# Side-chain requirements of a minibinder against a Sphingomonas TonB domain protein

Target sequence: MTLLTLLTLVQAMPLVPTPVPAAPPIARSPIDWAALPPLPYRRTPQPTTSMVNFVVTELRRNECPRPMPVMGRTQLQVDVAVLIGEDDLVRATIPRAIGCPTVEQYGAGLVVSFARGNLMPHFVKGGSWYRASLRFDWTE

Starting binder sequence: SAADEMYEKTKAAVEELRKSNPEVADKLQKRLDRAKEFDWKEVMKENGEPQRYAFLIALYQHIRYQL

This is the structural model for those sequences.
């Protein structure tokens, strides 16, 4: 009976173990920012005045969306996803989109700089992703 | 300088990415262009070169992650 043979072919196409594809890079999937653990700094860094000056300059020049001032003070948070390798070194940074690409990318650069020699010891096989949050604070 | 060498390295990485992902390469190219145009010395004085270098390292790593 050829129909039973075709049914057998469907059953004989059992789930052949397909190699599990490598997990896509985090940049190709939406990042769950709330699920990322905070980057474990030894000493929590603070942006300097010159770093704030970069942010203010770029927000103005690029006409980026700006946070609403509260009592004359403006705060901007920049989140960065950070891949830390098995050697406790930064391997990748992906800044969160806030509508200001140069400020976003600058935040990633600051995280690279702040993390150098400033992370709690970490022995996660295969590396791990963290969230670094930068807060820029200035008066208007 | 180290930042100038990093700039050239990053520029080359953008061109490599353009072969496989021209849309993302174009977006990252705009960030690279702005890093060249930004007046690091005027805005940040003597801190400008270290900050330019850090910016370029992070951009390079971002591009390499896309490759």

The target was a TonB C-terminal domain-containing protein from Sphingomonas, and the sequence shown may represent one domain of it. The binder was a helical minibinder of 67 residues. No binding was measured: every structure and outcome described here came from computational prediction.

The site centred on a target helix bearing Pro101, Gln105, Tyr106, Ala108 and Gly109. In the starting design, binder helix 3 lay along this surface and reached, through Tyr65, a largely nonpolar patch that included target Ala92, Ile94 and Trp129. Binder helix 2 supplied Arg31 and Arg34, which formed salt bridges with target Glu104 and Glu58, respectively. The loop between these binder helices rested against another helical stretch of the target, from Ser50 to Glu58.

Each variant was made from the best design so far and compared with it. All edits refer to binder residues.

## The loop beside target Ser50

The first variant carried Met44Asp, an edit expected to enhance affinity. In the binder loop, methionine had simply rested against target Ser50, whereas aspartate kept that contact and added a hydrogen bond. A carboxylate is a good acceptor for a serine hydroxyl, so the shorter, polar side chain was probably a better match for this surface.

Contacts also changed farther away. Binder Gln61 gained a hydrogen bond to the backbone of target Val90 and packing against Arg91, while binder Arg34 and Phe55 stopped packing against target Glu58 and Phe54, respectively. The benefit therefore need not have come from the Ser50 bond alone. Met44Asp was carried forward.

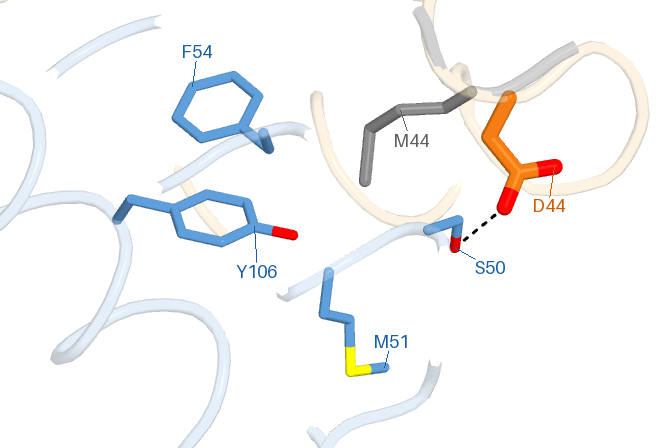
Met44Asp near target Ser50, Met51, Phe54 and Tyr106, with the old side chain in gray, the new one in orange and target residues in blue. Each close-up shows one of several predicted models, with close polar atoms joined by dashes; the discussion ignores those that don't recur across predictions.

## Around target Gln105 and Ala108

His62Asp, in helix 3, was expected to reduce affinity sharply. Histidine had formed a hydrogen bond with target Gln105, and with aspartate in its place the binder could not be positioned reliably. Aspartate is shorter, negatively charged and normally unable to donate a side-chain hydrogen bond, so it may have been a poor substitute in this pairing. His62 was retained.

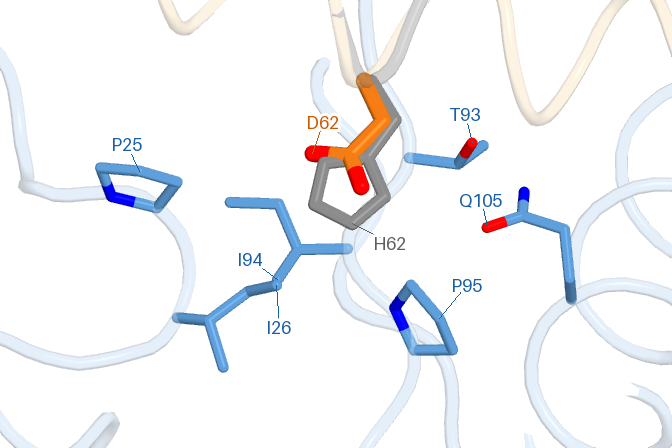
His62Asp laid onto the earlier design's pose, beside target Ile94, Pro95 and Gln105.

One helical turn away, Ala58Thr brought a large drop in predicted affinity. The alanine methyl group had sat against target Ala108, but the variant gave no dependable model of the complex. Contact between alanines suggests closely spaced helices, with little room for a side chain that branches at its β-carbon. Threonine also favors helices less than alanine does.

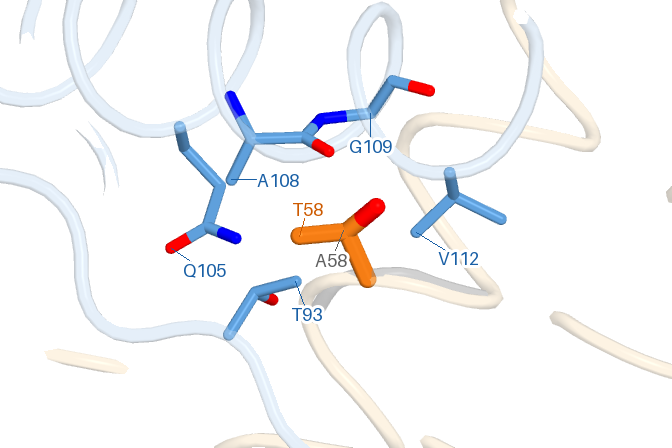
Ala58Thr superimposed on the earlier pose, with target Thr93, Ala108, Gly109 and Val112.

In helix 2, Arg31Lys was expected to reduce affinity greatly. Arginine had lain against target Pro101 and Gln105 and hydrogen bonded to the latter. Although lysine preserved the positive charge, the placement of this variant was uncertain. Charge alone was apparently insufficient, perhaps because the flat guanidinium group offers a packing surface and a bonding geometry that an amine cannot reproduce.

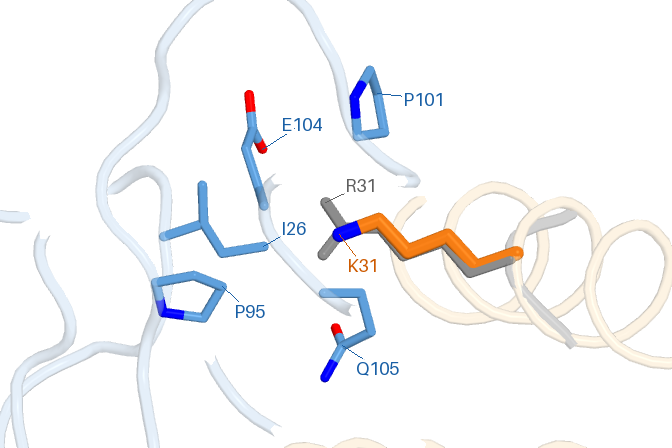
Arg31Lys overlaid on the earlier pose, near target Pro101, Glu104 and Gln105.

## Along binder helix 3

The next variant, Gln51Tyr, was predicted to bind much more weakly. In the best design so far, binder Gln51 hydrogen bonded to target Ser50 and Tyr106 and also packed against Tyr106. No trustworthy arrangement emerged for the variant. Tyrosine can form hydrogen bonds, but its hydroxyl sits at the end of a rigid ring and probably could not occupy the place of the glutamine amide.

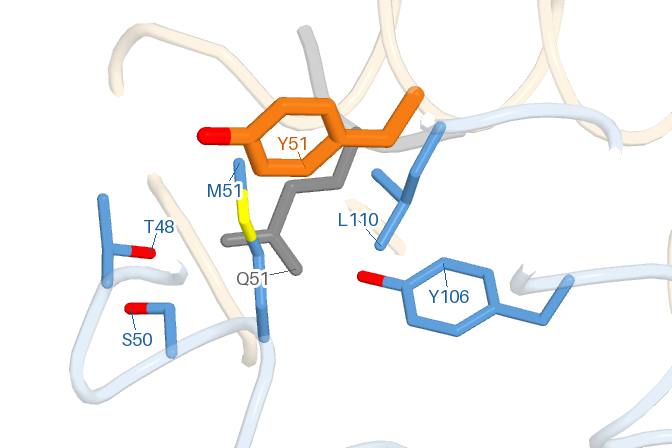
Gln51Tyr among target Thr48, Ser50, Met51, Tyr106 and Leu110.

Farther along the helix, Gln61Asp was expected to reduce affinity severely. Glutamine had reached the backbone of target Val90 with a hydrogen bond and leaned against Arg91. The aspartate complex was too uncertain for its contacts to be read. One possibility is that a charge on so short a side chain was costly to remove from water at this surface, despite the nearby arginine.

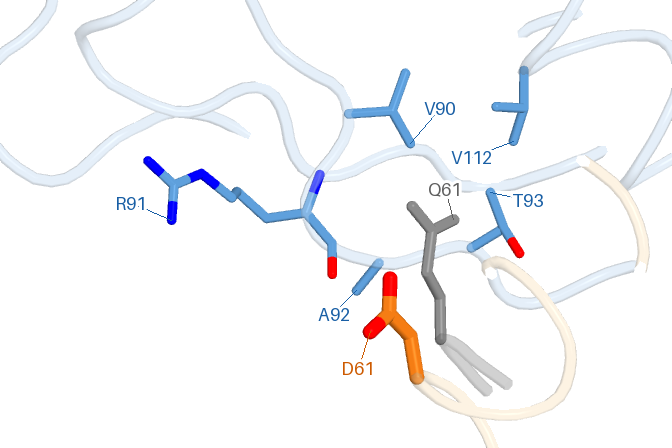
Gln61Asp facing target Val90, Arg91, Ala92, Thr93 and Val112.

With Gln51Ser, predicted affinity fell far below that of the best design so far. The links from glutamine to target Ser50 and Tyr106 gave way to a complex with no well-defined geometry. Serine is polar but was probably too short to span those partners. Together with the tyrosine variant, this suggested that the position needed a polar group at a particular distance from the helix.

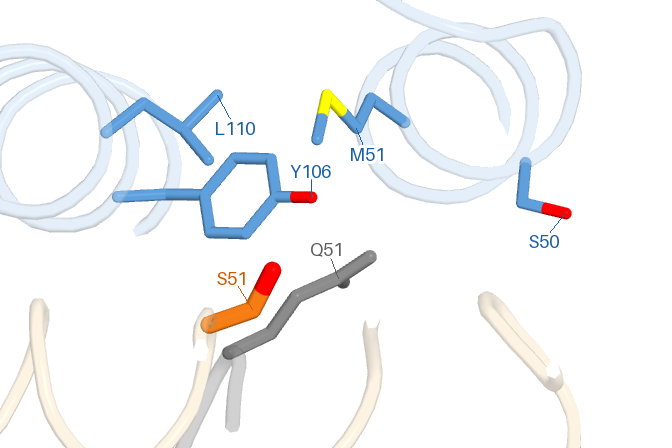
Gln51Ser with target Ser50, Met51, Tyr106 and Leu110.

Leu59Lys was expected to reduce affinity by a wide margin. Leucine had packed against target Gln105, the residue also engaged by binder Arg31, Phe55 and His62. The prediction did not settle on a position for the lysine variant. Exchanging a compact, branched hydrocarbon for a flexible, charged chain may have disturbed the fit of this cluster.

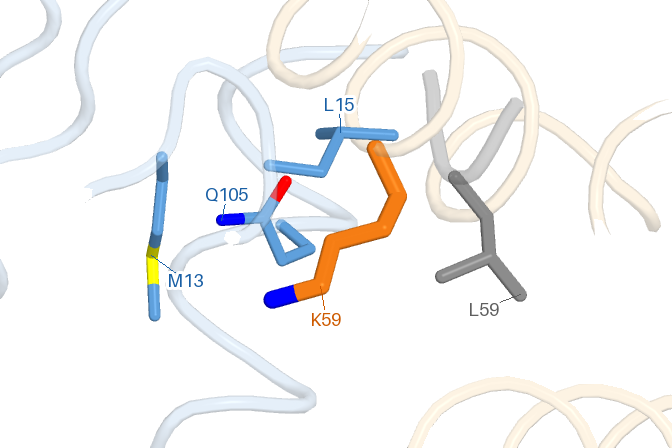
Leu59Lys near target Met13, Leu15 and Gln105.

For Gln51Asp, the computed result was a large loss of affinity. Aspartate kept a hydrogen bond to target Tyr106, but lost the packing against that residue and the bond to Ser50. The effect spread into the binder loop, where Trp40 no longer touched target Phe54 and Asp44 lost both its bond and its packing with Ser50. The shorter side chain presumably could not bridge the site, and its charge may also have repelled binder Asp44. Preserving part of a hydrogen bond network was not enough, and Gln51 stayed.

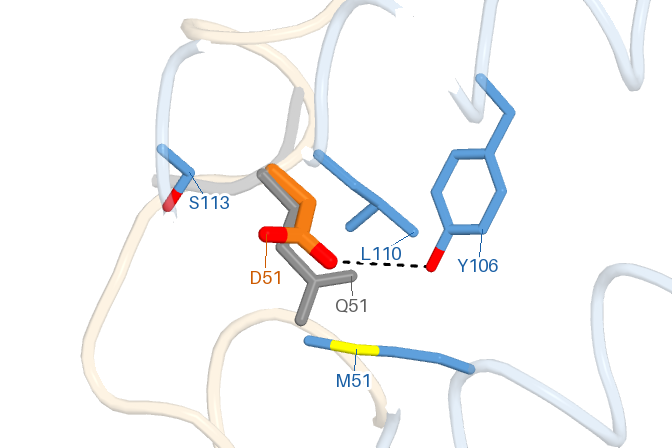
Gln51Asp with the old binder laid onto the new pose, beside target Met51, Tyr106, Leu110 and Ser113.

The Gln61Phe variant was expected to have greatly reduced affinity. It replaced the glutamine that met target Val90 and Arg91 with an aromatic ring, and no reliable binding geometry was found. The broad, rigid ring may have been too bulky for the space beside the target strand, although there were no dependable contacts to confirm this.

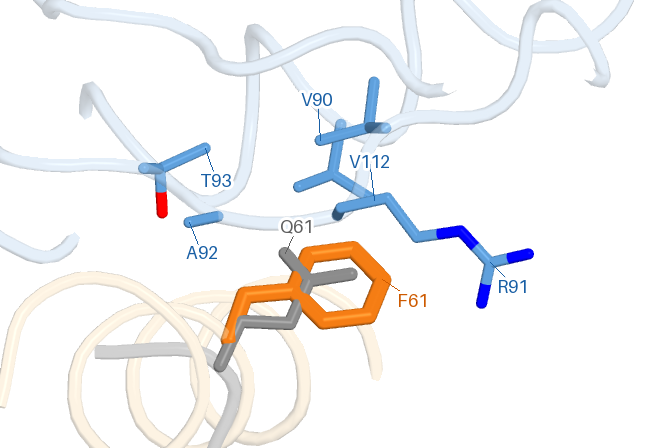
Gln61Phe placed on the earlier pose, opposite target Val90, Arg91, Ala92 and Thr93.

Leu59Met lowered predicted affinity steeply. Whether methionine could take over leucine's contact with target Gln105 remained unclear, because the binder's location was poorly defined. Methionine is uncharged and similar to leucine in size, so the earlier lysine result was unlikely to reflect charge alone. Both replacements lack leucine's branch, which pointed to a requirement for shape.

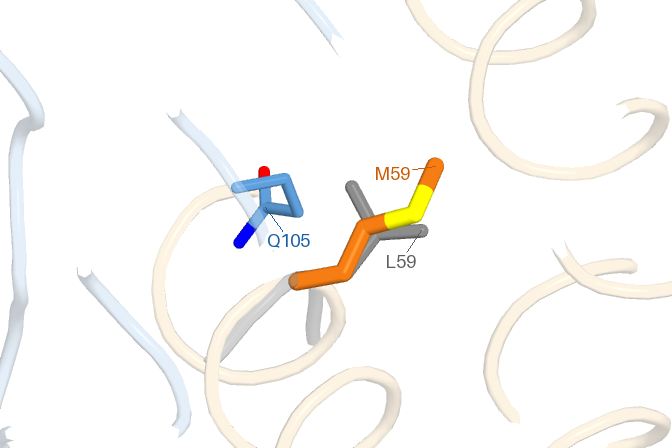
Leu59Met beside target Gln105.

At position 55, the edit Phe55Leu was expected to reduce affinity substantially. The phenyl ring had covered parts of target Gln105 and Tyr106, whereas the leucine variant could not be placed with any assurance. Leucine remains hydrophobic but offers a smaller, nonplanar surface, which probably fitted these neighbours less closely.

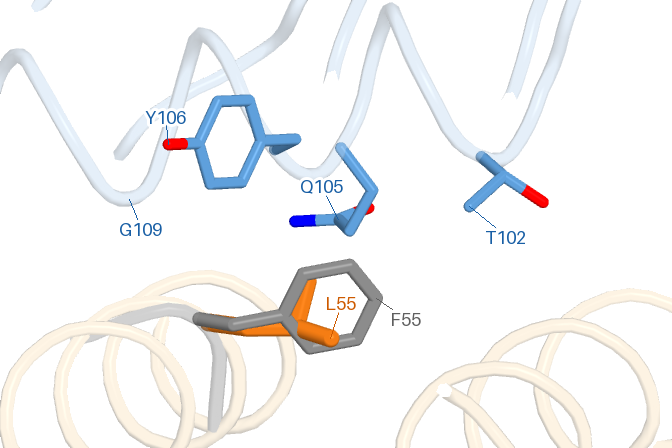
Phe55Leu laid over the earlier pose, with target Thr102, Gln105, Tyr106 and Gly109.

Leu59His gave a variant with far lower predicted affinity. The leucine that had rested on target Gln105 became a flat, polar ring, and the resulting model was too doubtful to interpret. Charged, flexible nonpolar and aromatic replacements had now all fared poorly here, consistent with a close fit around the branched aliphatic side chain.

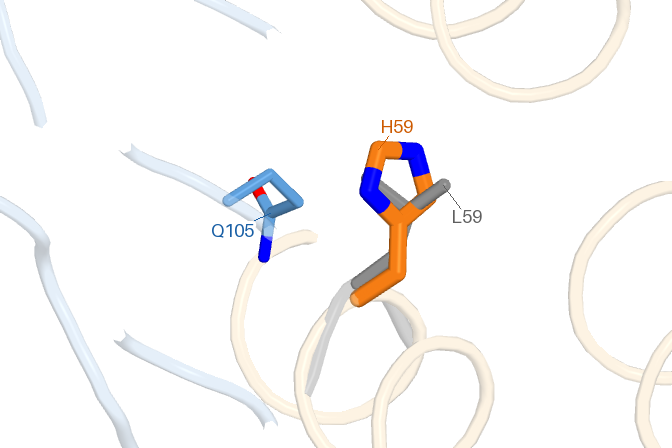
Leu59His superimposed on the earlier pose, next to target Gln105.

Phe55Trp was expected to reduce affinity markedly. Although the side chain facing target Gln105 and Tyr106 remained aromatic, no credible complex was obtained. The larger indole may have crowded the site. Read alongside Phe55Leu, the result suggested that the size and shape of the phenyl ring mattered more than hydrophobicity in general. The best design so far still carried only Met44Asp.

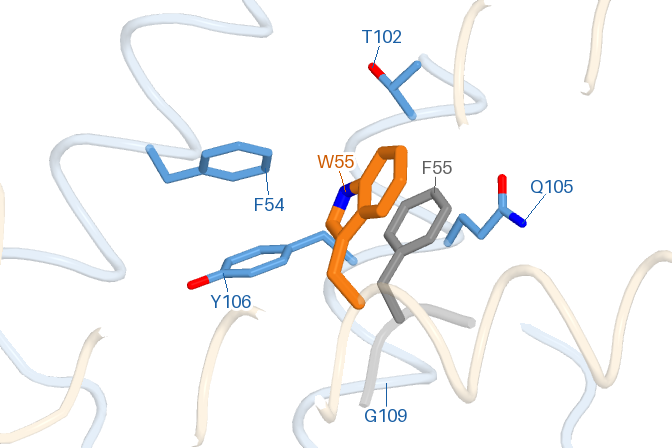
Phe55Trp among target Phe54, Thr102, Gln105, Tyr106 and Gly109.

Gln61Leu was expected to enhance affinity greatly. Leucine gave up glutamine's hydrogen bond to the backbone of target Val90 and instead packed against Val90, Arg91 and Ala92. A hydrogen bond at an interface often yields little net benefit, because both partners must first give up bonds to water. Covering nonpolar surface can be worth more, and even arginine offers such surface along its hydrocarbon stem.

The series at position 61 thus suggested a preference for a medium-sized aliphatic group, with aspartate too polar and phenylalanine too large or rigid. Gln61Leu was carried forward, making Met44Asp/Gln61Leu the best design so far.

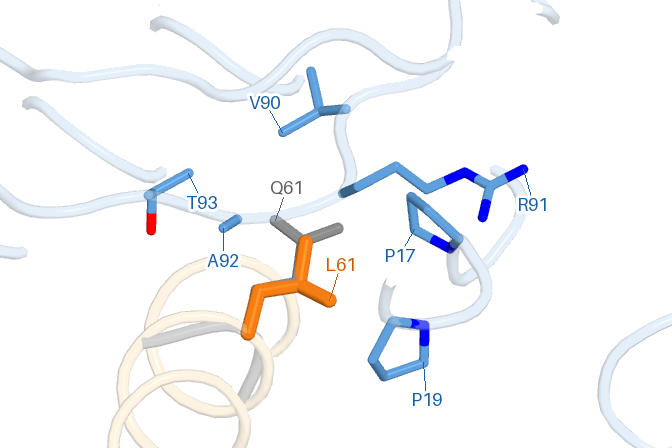
Gln61Leu with the old binder overlaid on the new pose, near target Val90, Arg91, Ala92 and Thr93.

## The end of helix 3 and the binder loop

Near the binder's C terminus, Gln66Met was expected to reduce affinity. Glutamine had only grazed target Arg28, and methionine found no consistent partner. The larger changes were remote: binder Asp44 lost its hydrogen bond and packing with target Ser50, and binder Gln51 lost its bond to target Tyr106. Binder Val43 and Glu46 engaged Ser50 instead, through packing and hydrogen bonding, respectively. The local contacts did not explain this rearrangement, and the edit was not kept.

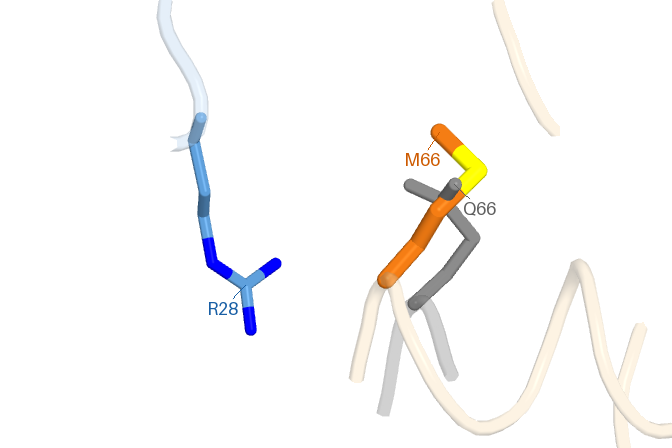
Gln66Met beside target Arg28.

In the loop, Asp44Asn caused a large decline in predicted affinity. Aspartate had packed against target Ser50 and hydrogen bonded to it, but asparagine made only glancing contact, and the binder shifted on the target. Because these side chains are nearly identical in size, the comparison pointed to the carboxylate, a stronger hydrogen bond acceptor than the amide. That reading also fitted aspartate's advantage over methionine. Asp44 was retained.

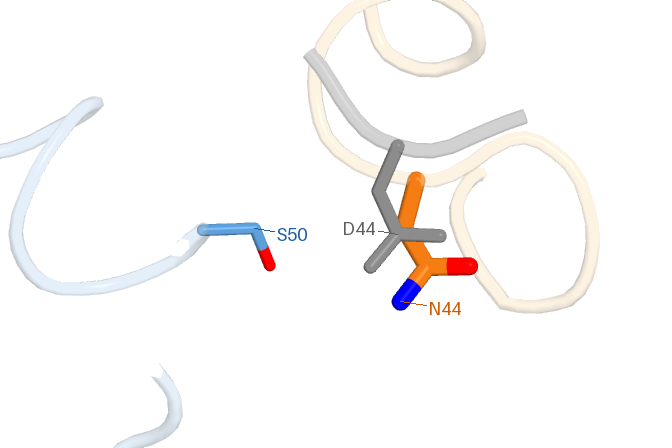
Asp44Asn next to target Ser50.

Elsewhere in the loop, Phe38Ile was expected to enhance affinity. Phenylalanine had touched target Phe54 and Glu58, while isoleucine packed against Phe54 alone. The smaller side chain may have kept the useful hydrophobic contact while leaving the glutamate freer to meet water or binder Arg34, although the contacts alone did not establish a cause. Phe38Ile was kept.

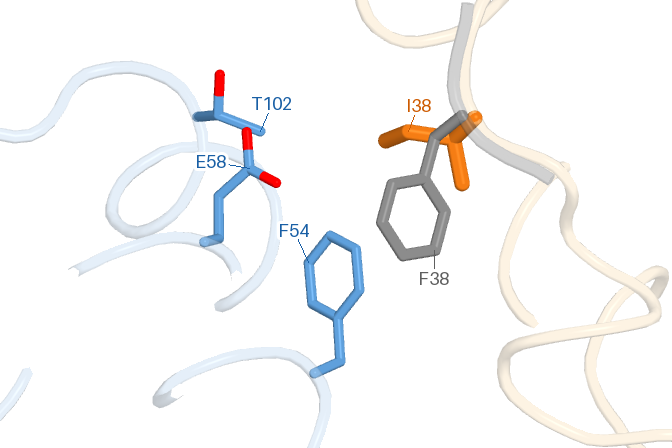
Phe38Ile with target Phe54, Glu58 and Thr102.

## The complete interface

The best design overall was Phe38Ile/Met44Asp/Gln61Leu. Its interface was modelled with confidence, and its predicted affinity was much higher than that of the starting design.

Final binder sequence: SAADEMYEKTKAAVEELRKSNPEVADKLQKRLDRAKEIDWKEVDKENGEPQRYAFLIALYLHIRYQL

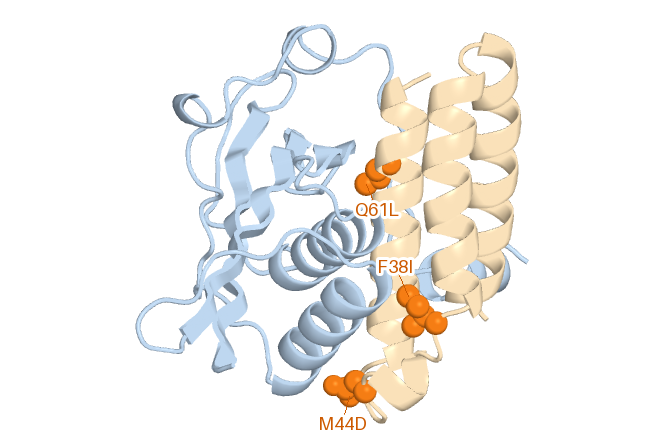
The whole final complex, with the target in pale blue, the binder in pale orange and the side chains changed by Phe38Ile/Met44Asp/Gln61Leu as orange spheres.

The predictions favored a closely fitted centre around target Gln105 and Tyr106. Binder Arg31 and His62 hydrogen bonded to Gln105, Phe55 and Leu59 packed against it, and Gln51 supplied an amide long enough to both bond to and pack against Tyr106. Binder Ala58 provided a small side chain opposite target Ala108. Every replacement tried at these positions was predicted to weaken binding greatly, including the conservative Arg31Lys, Leu59Met and Phe55Trp. Binder Arg34, Trp40 and Tyr65 also contributed contacts, but their preferences were not tested.

Around that centre, the predictions favored matching each side chain to its local surface: leucine at binder position 61 against target Val90 to Ala92, isoleucine at 38 against target Phe54, and a carboxylate at 44 for target Ser50. They argued against aspartate or a bulky ring at 61, asparagine at 44 and methionine at 66, and against altering the length, branching or ring size of the central side chains.